Nanobody design against a Caudoviricetes tail assembly chaperone

The site on this tail assembly chaperone from Caudoviricetes posed a problem of mixed chemistry. Its largely helical surface set tyrosines and aliphatic side chains, which favor burial, beside charged groups, which need water or a polar partner. No binding was measured, and every structure and outcome described here came from computation.

Target sequence: MLDLAKIAVDPKLSQEGVWAEFWGGRFLLARRGPAYQARLGELYLEKKDLIKSDTKEGTEALMEIYQRSFADTVLLNWEGVSDEGVEIEFSPEAAFKVLSDPRLAELTTFLEQFSLNHSNYREAAEAEVADNVKSTAVS

Starting nanobody: QVQLQESGGGLVQAGGSLRLSCAASGSTLSIGLMGWYRQAPGKQRELVAVIIGGYIFYADSVKGRFTISRDNAKNTVYLQMDSLRPEDTAVYYCNAFDPVGGGTDYWGQGTQVTVSS

Predicted starting complex, target first:
Amino acid sequence: MLDLAKIAVDPKLSQEGVWAEFWGGRFLLARRGPAYQARLGELYLEKKDLIKSDTKEGTEALMEIYQRSFADTVLLNWEGVSDEGVEIEFSPEAAFKVLSDPRLAELTTFLEQFSLNHSNYREAAEAEVADNVKSTAVS
Amino acid sequence: QVQLQESGGGLVQAGGSLRLSCAASGSTLSIGLMGWYRQAPGKQRELVAVIIGGYIFYADSVKGRFTISRDNAKNTVYLQMDSLRPEDTAVYYCNAFDPVGGGTDYWGQGTQVTVSS
């Protein structure tokens, strides 16, 4: 039997974000939703003529507004991120540079997919942690 | 993968109306842009209408005559075409863009719209 409360996302987790780990870095990710969509619309207005041209440059501009919207509204913070041993402080601009670097596509894909997975934004994740603690206490 | 299926094209008299539909199926959760393009014989494909981020945009040539809408429950986008003119004759393509994994454009196979005088 489907219980709607068990599949519902938590609005606070969606807005305040959930920490995700990738190769030892930690990334604070809001659930991709209304703020992301609103920012996309604003950015599209800025570049609409280029995007509408159906050219390579227009396709690149379309990707950039998605990457910028994600950096501005979904990727809220990070910890433990460096480049060639130099720590990178989080900012929306630093986030955009990471998200738009094609060499980092594995990271970018992970972040995008995490933010779209509703299971990452449910209270059931807290229940799973409690079960794991109970398991280890037995041993 | 996303698959797009257009329907609603056909032959219509000038001044008439048609409604195009585009149903999206597959892994559609991350799709952020949907829209309509058209290509007339001997011309480059051109944007007709797009929905992105809750905003709607039209080509100048169709403003006031065409209306795009989206039914999120059915993953379907519509193009209501009123006051049709012979110059609207074209193959109309549904387009969707998925930004995940570096971006993927999806296109339907197209539906012919022919407007006779």
């Amino acid at each position: 039997m489907l219980d709607l409360a068990k599949i519902a996302v938590d609005p606070k987790l969606s807005q305040e974000g959930v920490w995700a780990e990738f190769w030892g870095g930690r990334f604070l990710l809001a659930r991709r939703g209304p703020a992301y969509q609103a920012r996309l619309g604003e950015l599209y207005l800025e570049k609409k003529d280029l995007i509408k041209s159906d050219t390579k440059e227009g396709t690149e501009a379309l990707m950039e507004i998605y990457q910028r919207s994600f950096a501005d509204t979904v990727l809220l913070n990070w910890e433990g991120v460096s480049d060639e041993g130099v720590e990178i402080e989080f900012s929306p601009e630093a986030a955009f540079k990471v998200l738009s670097d094609p060499r980092l596509a594995e990271l970018t894909t992970f972040l995008e997919q995490f933010s779209l997975n509703h299971s990452n934004y449910r209270e059931a994740a807290e229940a799973e942690v409690a079960d794991n603690v109970k398991s280890t206490a037995v041993s | 993968q996303v698959q797009l299926q257009e329907s609603g094209g056909g032959l219509v008299q000038a001044g008439g109306s048609l409604r195009l539909s585009c149903a999206a199926s597959g892994s559609t959760l991350s799709i952020g842009l949907m829209g309509w393009y058209r290509q007339a014989p001997g011309k480059q494909r051109e944007l007709v209408a797009v929905i992105i981020g809750g905003y709607i945009f039209y080509a100048d040539s169709v403003k006031g005559r065409f209306t795009i809408s989206r039914d999120n429950a059915k993953n379907t986008v519509y193009l209501q075409m009123d006051s049709l003119r012979p110059e609207d004759t074209a193959v109309y393509y549904c387009n969707a863009f998925d930004p995940v994994g570096g971006g993927t454009d999806y296109w339907g196979q197209g539906t012919q719209v022919t407007v006779s005088s």

Numbering runs sequentially along each chain rather than by an antibody scheme, and residues belong to the nanobody unless marked as the target's. In the starting model, S30 and L33 of CDR1 made backbone hydrogen bonds to target R32 and Y66, respectively, and framework L47 lay against target K52. In CDR2, I52, Y55 and F57 together covered target G41, Y44 and L45. In CDR3, F97 rested on target L62, M63 and Y66, P99 also met that tyrosine, and V100 and G101 engaged target E112. Each mutant was made from, and compared with, the best design so far, called the baseline.

1. L33W with F97I was predicted to be harmful. L33 in CDR1 and F97 in CDR3 had both engaged target Y66, with F97 also covering target L62 and M63. The mutant could not be placed confidently on the target, so neither the added bulk at 33 nor the lost ring at 97 could be singled out. The baseline was kept.

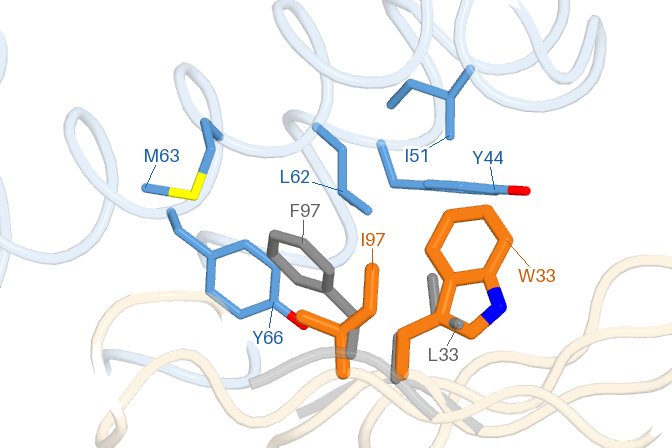
L33W and F97I are laid onto the earlier pose near target Y44, L62, M63 and Y66, with old side chains gray, new ones orange and target residues blue. Only one of the repeated predictions is pictured each time, with dashes for its possible hydrogen bonds; a bond that most other predictions lack is treated as absent in the text.

2. D105N, in CDR3, was predicted to be helpful and became the baseline. The aspartate had made no steady contact, whereas the asparagine grazed target T59. Elsewhere, Y55 reached target A38 and P99 reached target M63, although G101 lost its backbone hydrogen bond to target E112. Removing a negative charge may have let this part of the loop approach more easily.

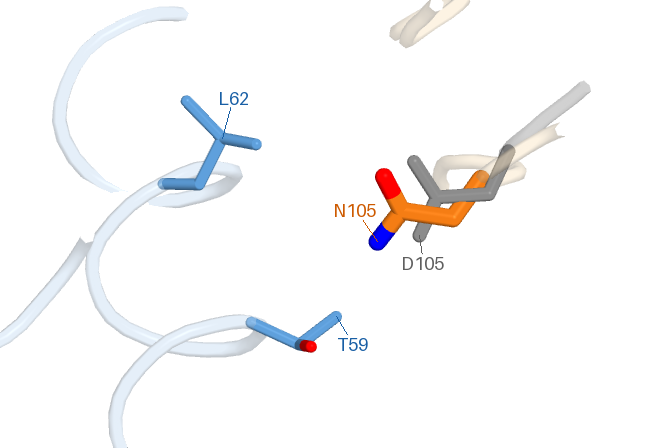
D105N is shown with target T59 and L62.

3. The CDR2 change I56A was predicted to be helpful and was carried forward. Neither side chain held a steady contact with the target. L33 gained packing against target Y44, while Y55 lost its contact with target A38. Any benefit was probably indirect, and the contacts did not reveal its cause.

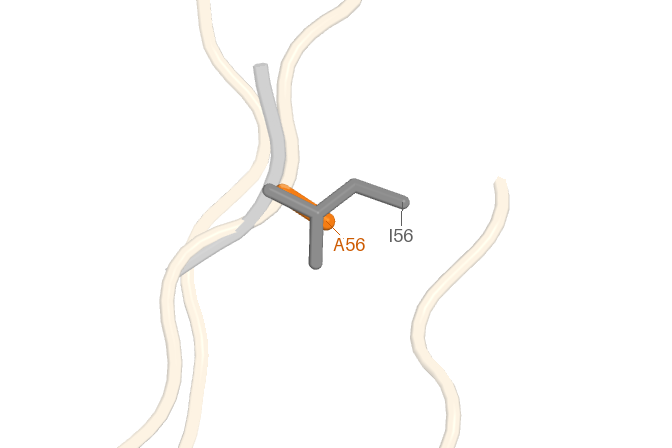
I56A is shown with no target residue close enough to be drawn.

4. Adding a methyl group in CDR2 through G53A was predicted to be harmful, and the change was dropped. The glycine had only brushed target Q37, and the alanine packed against it. F57 gained target K48, but L33, V50 and F97 lost their contacts with target L62, Y44 and M63, respectively. Even a small side chain here may have nudged the nanobody off its hydrophobic contacts.

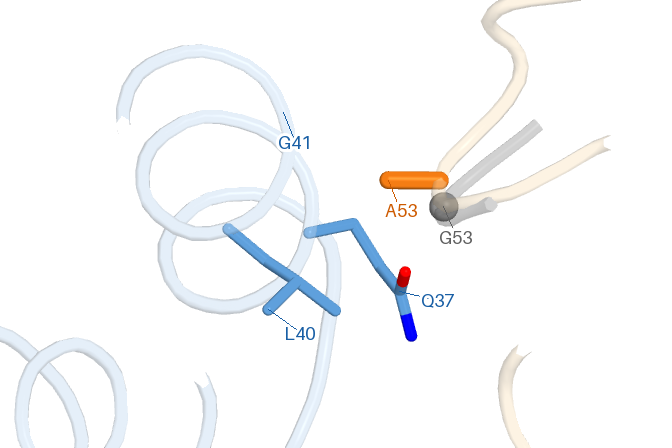
G53A is shown beside target Q37, L40 and G41.

5. Together, V100K and N105R in CDR3 were predicted to be helpful, and both entered the baseline. Position 100 had no steady contact immediately before or after the change. N105 had by now formed a hydrogen bond to target T59, which arginine kept while adding one to the backbone of target I51. Framework Y37 also gained packing on target K52, and Y55 regained target A38. Arginine's long reach and hydrogen bond donors offered a plausible explanation, but neither change was tested alone.

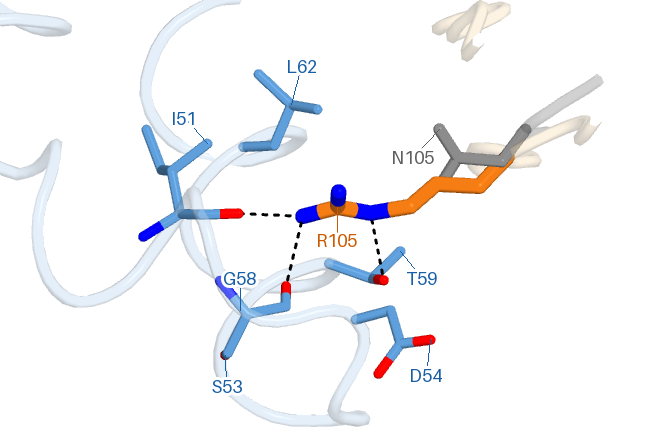
N105R is shown with target I51, D54 and T59.

6. F97L was predicted to be very harmful, leaving the baseline in place. The CDR3 phenylalanine had spanned target L62, M63 and Y66, and with leucine no reliable binding pose emerged. Hydrophobic character alone seemed insufficient, suggesting that this patch suited a broad, flat ring.

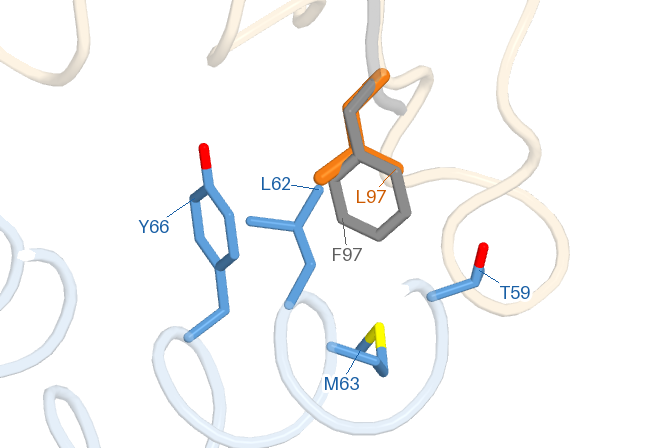
F97L is laid onto the earlier pose near target L62, M63 and Y66.

7. The mutant carrying F57I in CDR2 was set aside, as the change was predicted to be harmful. Isoleucine still met target Y44 and L45 but no longer reached target G41, which Y55 contacted instead. A glycine leaves a flat, exposed spot on a helix, and the ring at 57 probably covered it better than a short, branched chain could.

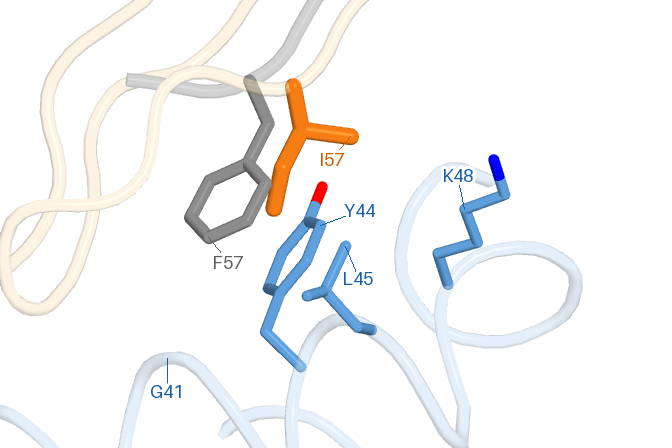
F57I is shown against target G41, Y44 and L45.

8. Pairing G32E in CDR1 with R105L in CDR3 was predicted to be strongly harmful, and neither was kept. G32 had scarcely touched target Y66. The glutamate formed a salt bridge with target R32, hydrogen bonded to target Q37 and lay against target Y36, L40 and Y66, while L29 gained target L116. However, leucine at 105 lost the hydrogen bonds to target I51 and T59, Y37 lost its bond to the backbone of target K52, and W107 left target D54. Losses along this polar edge may have outweighed the gains, though the two changes were not separated.

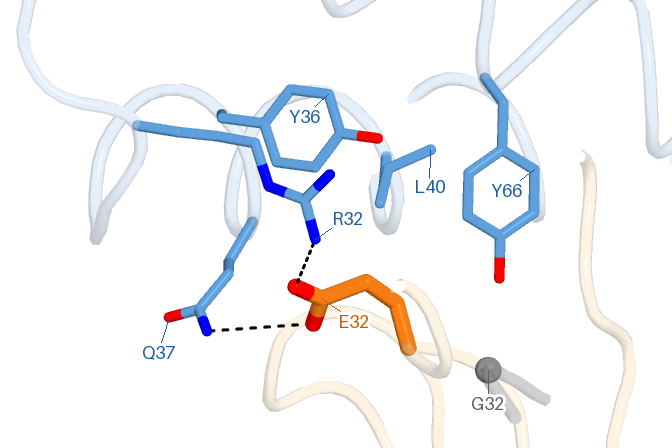
G32E is shown among target R32, Y36, Q37, L40 and Y66.

9. G53Q was predicted to be very harmful and was discarded. Where the CDR2 glycine had sat lightly against target Q37, glutamine left the complex without a dependable pose. Taken with the alanine result, this suggested either little room for a side chain or a backbone shape that favored glycine.

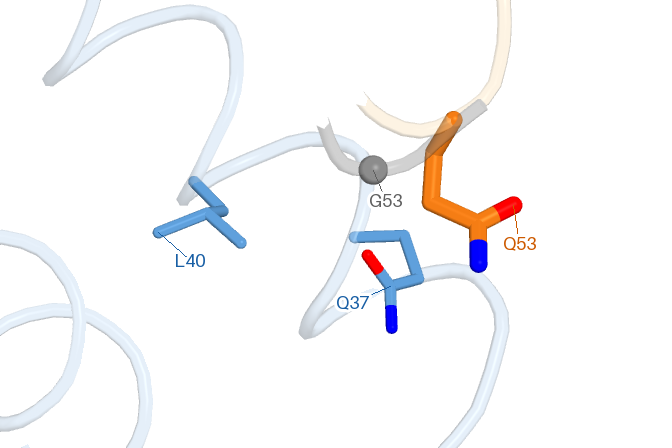
G53Q is shown near target Q37 and L40.

10. The combination of V50Y in CDR2 and P99V in CDR3 was predicted to be highly harmful, so the baseline stood. V50 had contacted target Y44, and P99 had rested on target M63 and Y66. The mutant's placement was uncertain. Crowding by the tyrosine and loss of proline's rigidity were both possible causes.

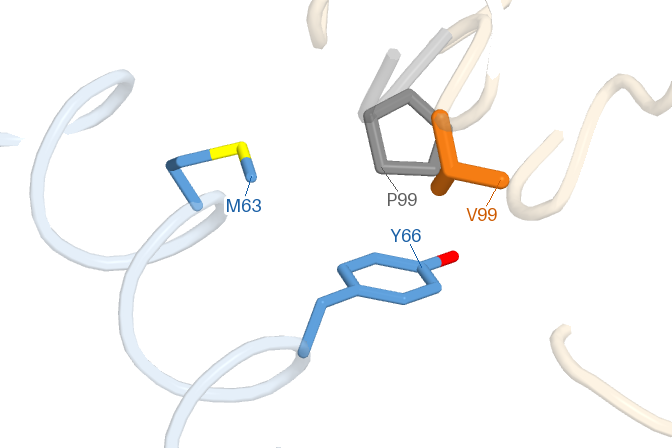
P99V is laid onto the earlier pose beside target M63 and Y66.

11. G53W with P99D was predicted to be very harmful and was not adopted. The baseline had glycine close to target Q37 and proline on target M63 and Y66, whereas the mutant had no convincing pose. A large ring in a tight part of CDR2, a CDR3 charge facing a nonpolar patch, or both could have been responsible.

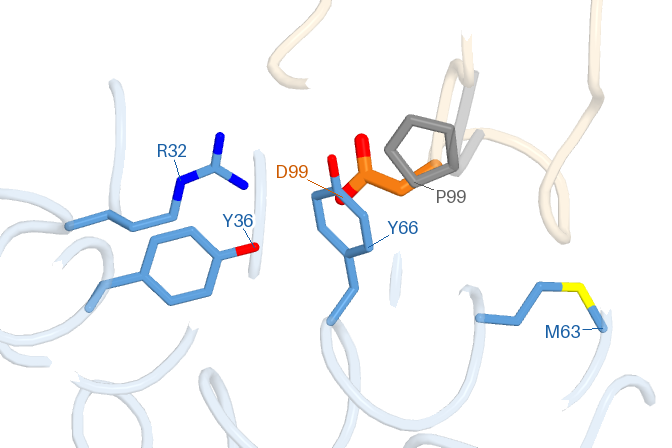
P99D is shown with target R32, Y36, M63 and Y66.

12. Placing a positive charge in CDR3 through F97R was predicted to be strongly harmful, and phenylalanine stayed. Its packing on target L62, M63 and Y66 gave way to a complex that could not be modelled with confidence. As with leucine, the missing aromatic ring was a likely cause, here perhaps compounded by the cost of burying a charge.

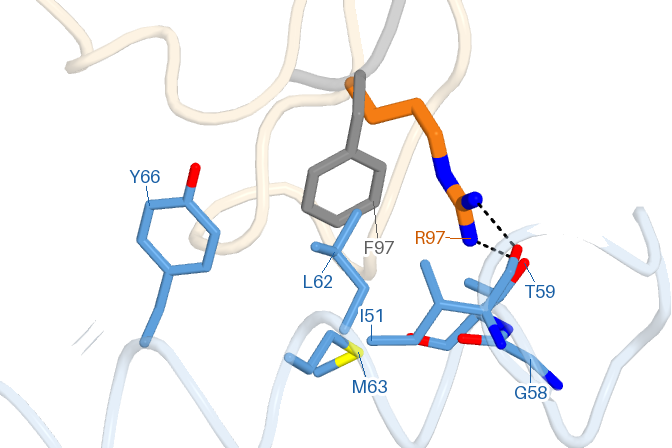
F97R is shown near target T59, L62, M63 and Y66.

13. In CDR2, I52E was predicted to be very harmful and was rejected. Isoleucine had bridged target L40, Y44 and Y66, but glutamate retained only target L40. L33 traded target L62 for target Y66, while Y37's hydrogen bond and L47's packing moved from target K52 to target Y44. A carboxylate probably suited this hydrophobic cluster poorly and shifted the surrounding interface.

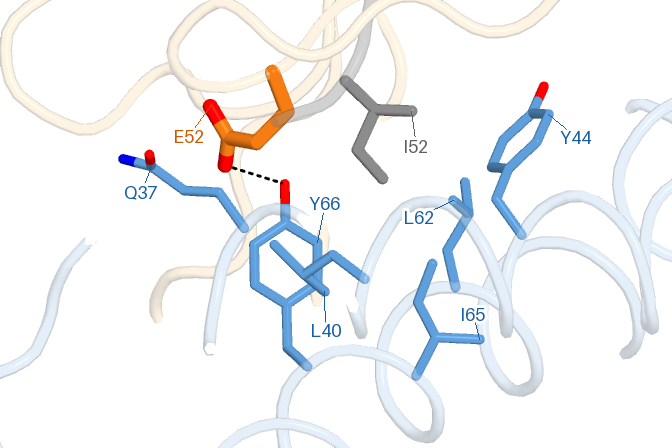
I52E is shown among target L40, Y44 and Y66.

14. The CDR1 change L33I was predicted to be highly harmful, and leucine was retained. Isoleucine preserved the backbone hydrogen bond to target Y66 and the contact with target L62, but leaned on target Y66 in place of target Y44. Because the two side chains are isomers, the result pointed to shape, with branching nearer the backbone apparently costing the reach to target Y44.

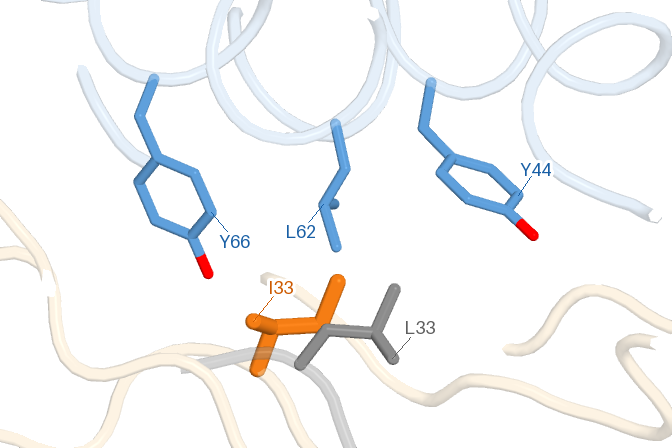
L33I is shown with target Y44, L62 and Y66.

15. L33I combined with R105W was predicted to be very harmful and left the baseline unchanged. L33 had engaged target Y44, L62 and Y66, and R105 had bonded to target I51 and T59, but the mutant found no trustworthy pose. Since L33I alone had already done badly, tryptophan's share could not be judged.

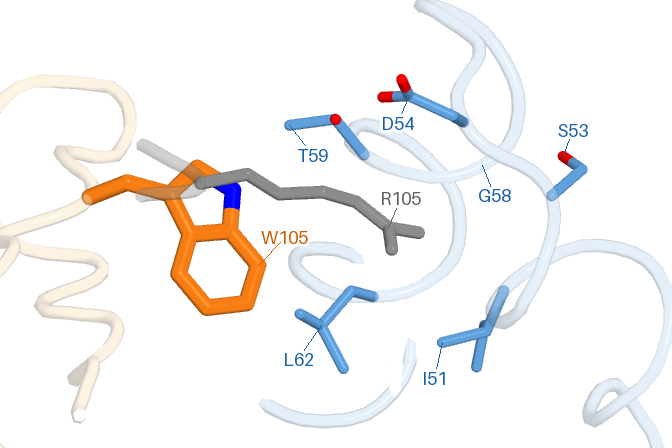
R105W is shown near target I51, D54 and T59.

16. Shortening the CDR1 side chain with L33V was predicted to be strongly harmful, and the change was not kept. Valine held the backbone hydrogen bond to target Y66 and packed against that residue, but reached neither target Y44 nor target L62. G32 and Y55 gained contacts, while Y37, I52 and F57 lost packing on target K52, Y66 and G41, respectively. Like isoleucine, valine branches close to the backbone, which supported the idea that leucine's shape mattered.

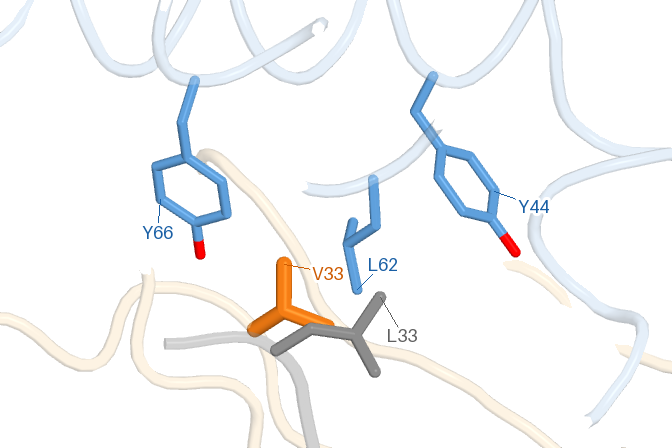
L33V is shown with target Y44, L62 and Y66.

The best design carried I56A, V100K and D105R, the last reached by way of asparagine. It was predicted to be far better than the starting nanobody, with moderate confidence in the modelled interface.

Final nanobody: QVQLQESGGGLVQAGGSLRLSCAASGSTLSIGLMGWYRQAPGKQRELVAVIIGGYAFYADSVKGRFTISRDNAKNTVYLQMDSLRPEDTAVYYCNAFDPKGGGTRYWGQGTQVTVSS

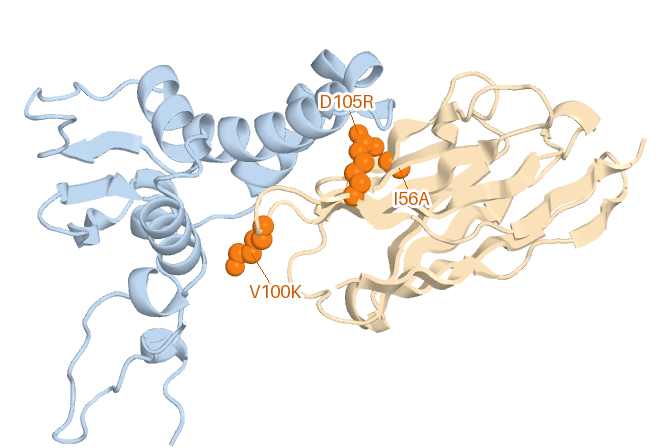
The whole final complex is shown with the target pale blue, the nanobody pale orange and the side chains that differ from the start as orange spheres.

The predictions favored a closely fitted hydrophobic center over target L40, Y44, L62, M63 and Y66. That meant leucine at 33, nonpolar isoleucine at 52, phenylalanine rings at 57 and 97, and glycine at 53. V50 and P99 also lay on this surface, although they were changed only in combinations.

At the polar edge, the predictions favored a long hydrogen bond donor at 105 reaching target I51 and T59, with the caveat that arginine arrived alongside K100. Framework Y37 and L47 met target K52, while target D54 formed a salt bridge with R45 and lay against W107. The results argued against charges in the hydrophobic center, side chains at 53, isoleucine or valine at 33, and nonaromatic residues at 57 or 97, and against seeking extra CDR1 contacts while giving up the hydrogen bonds around 105.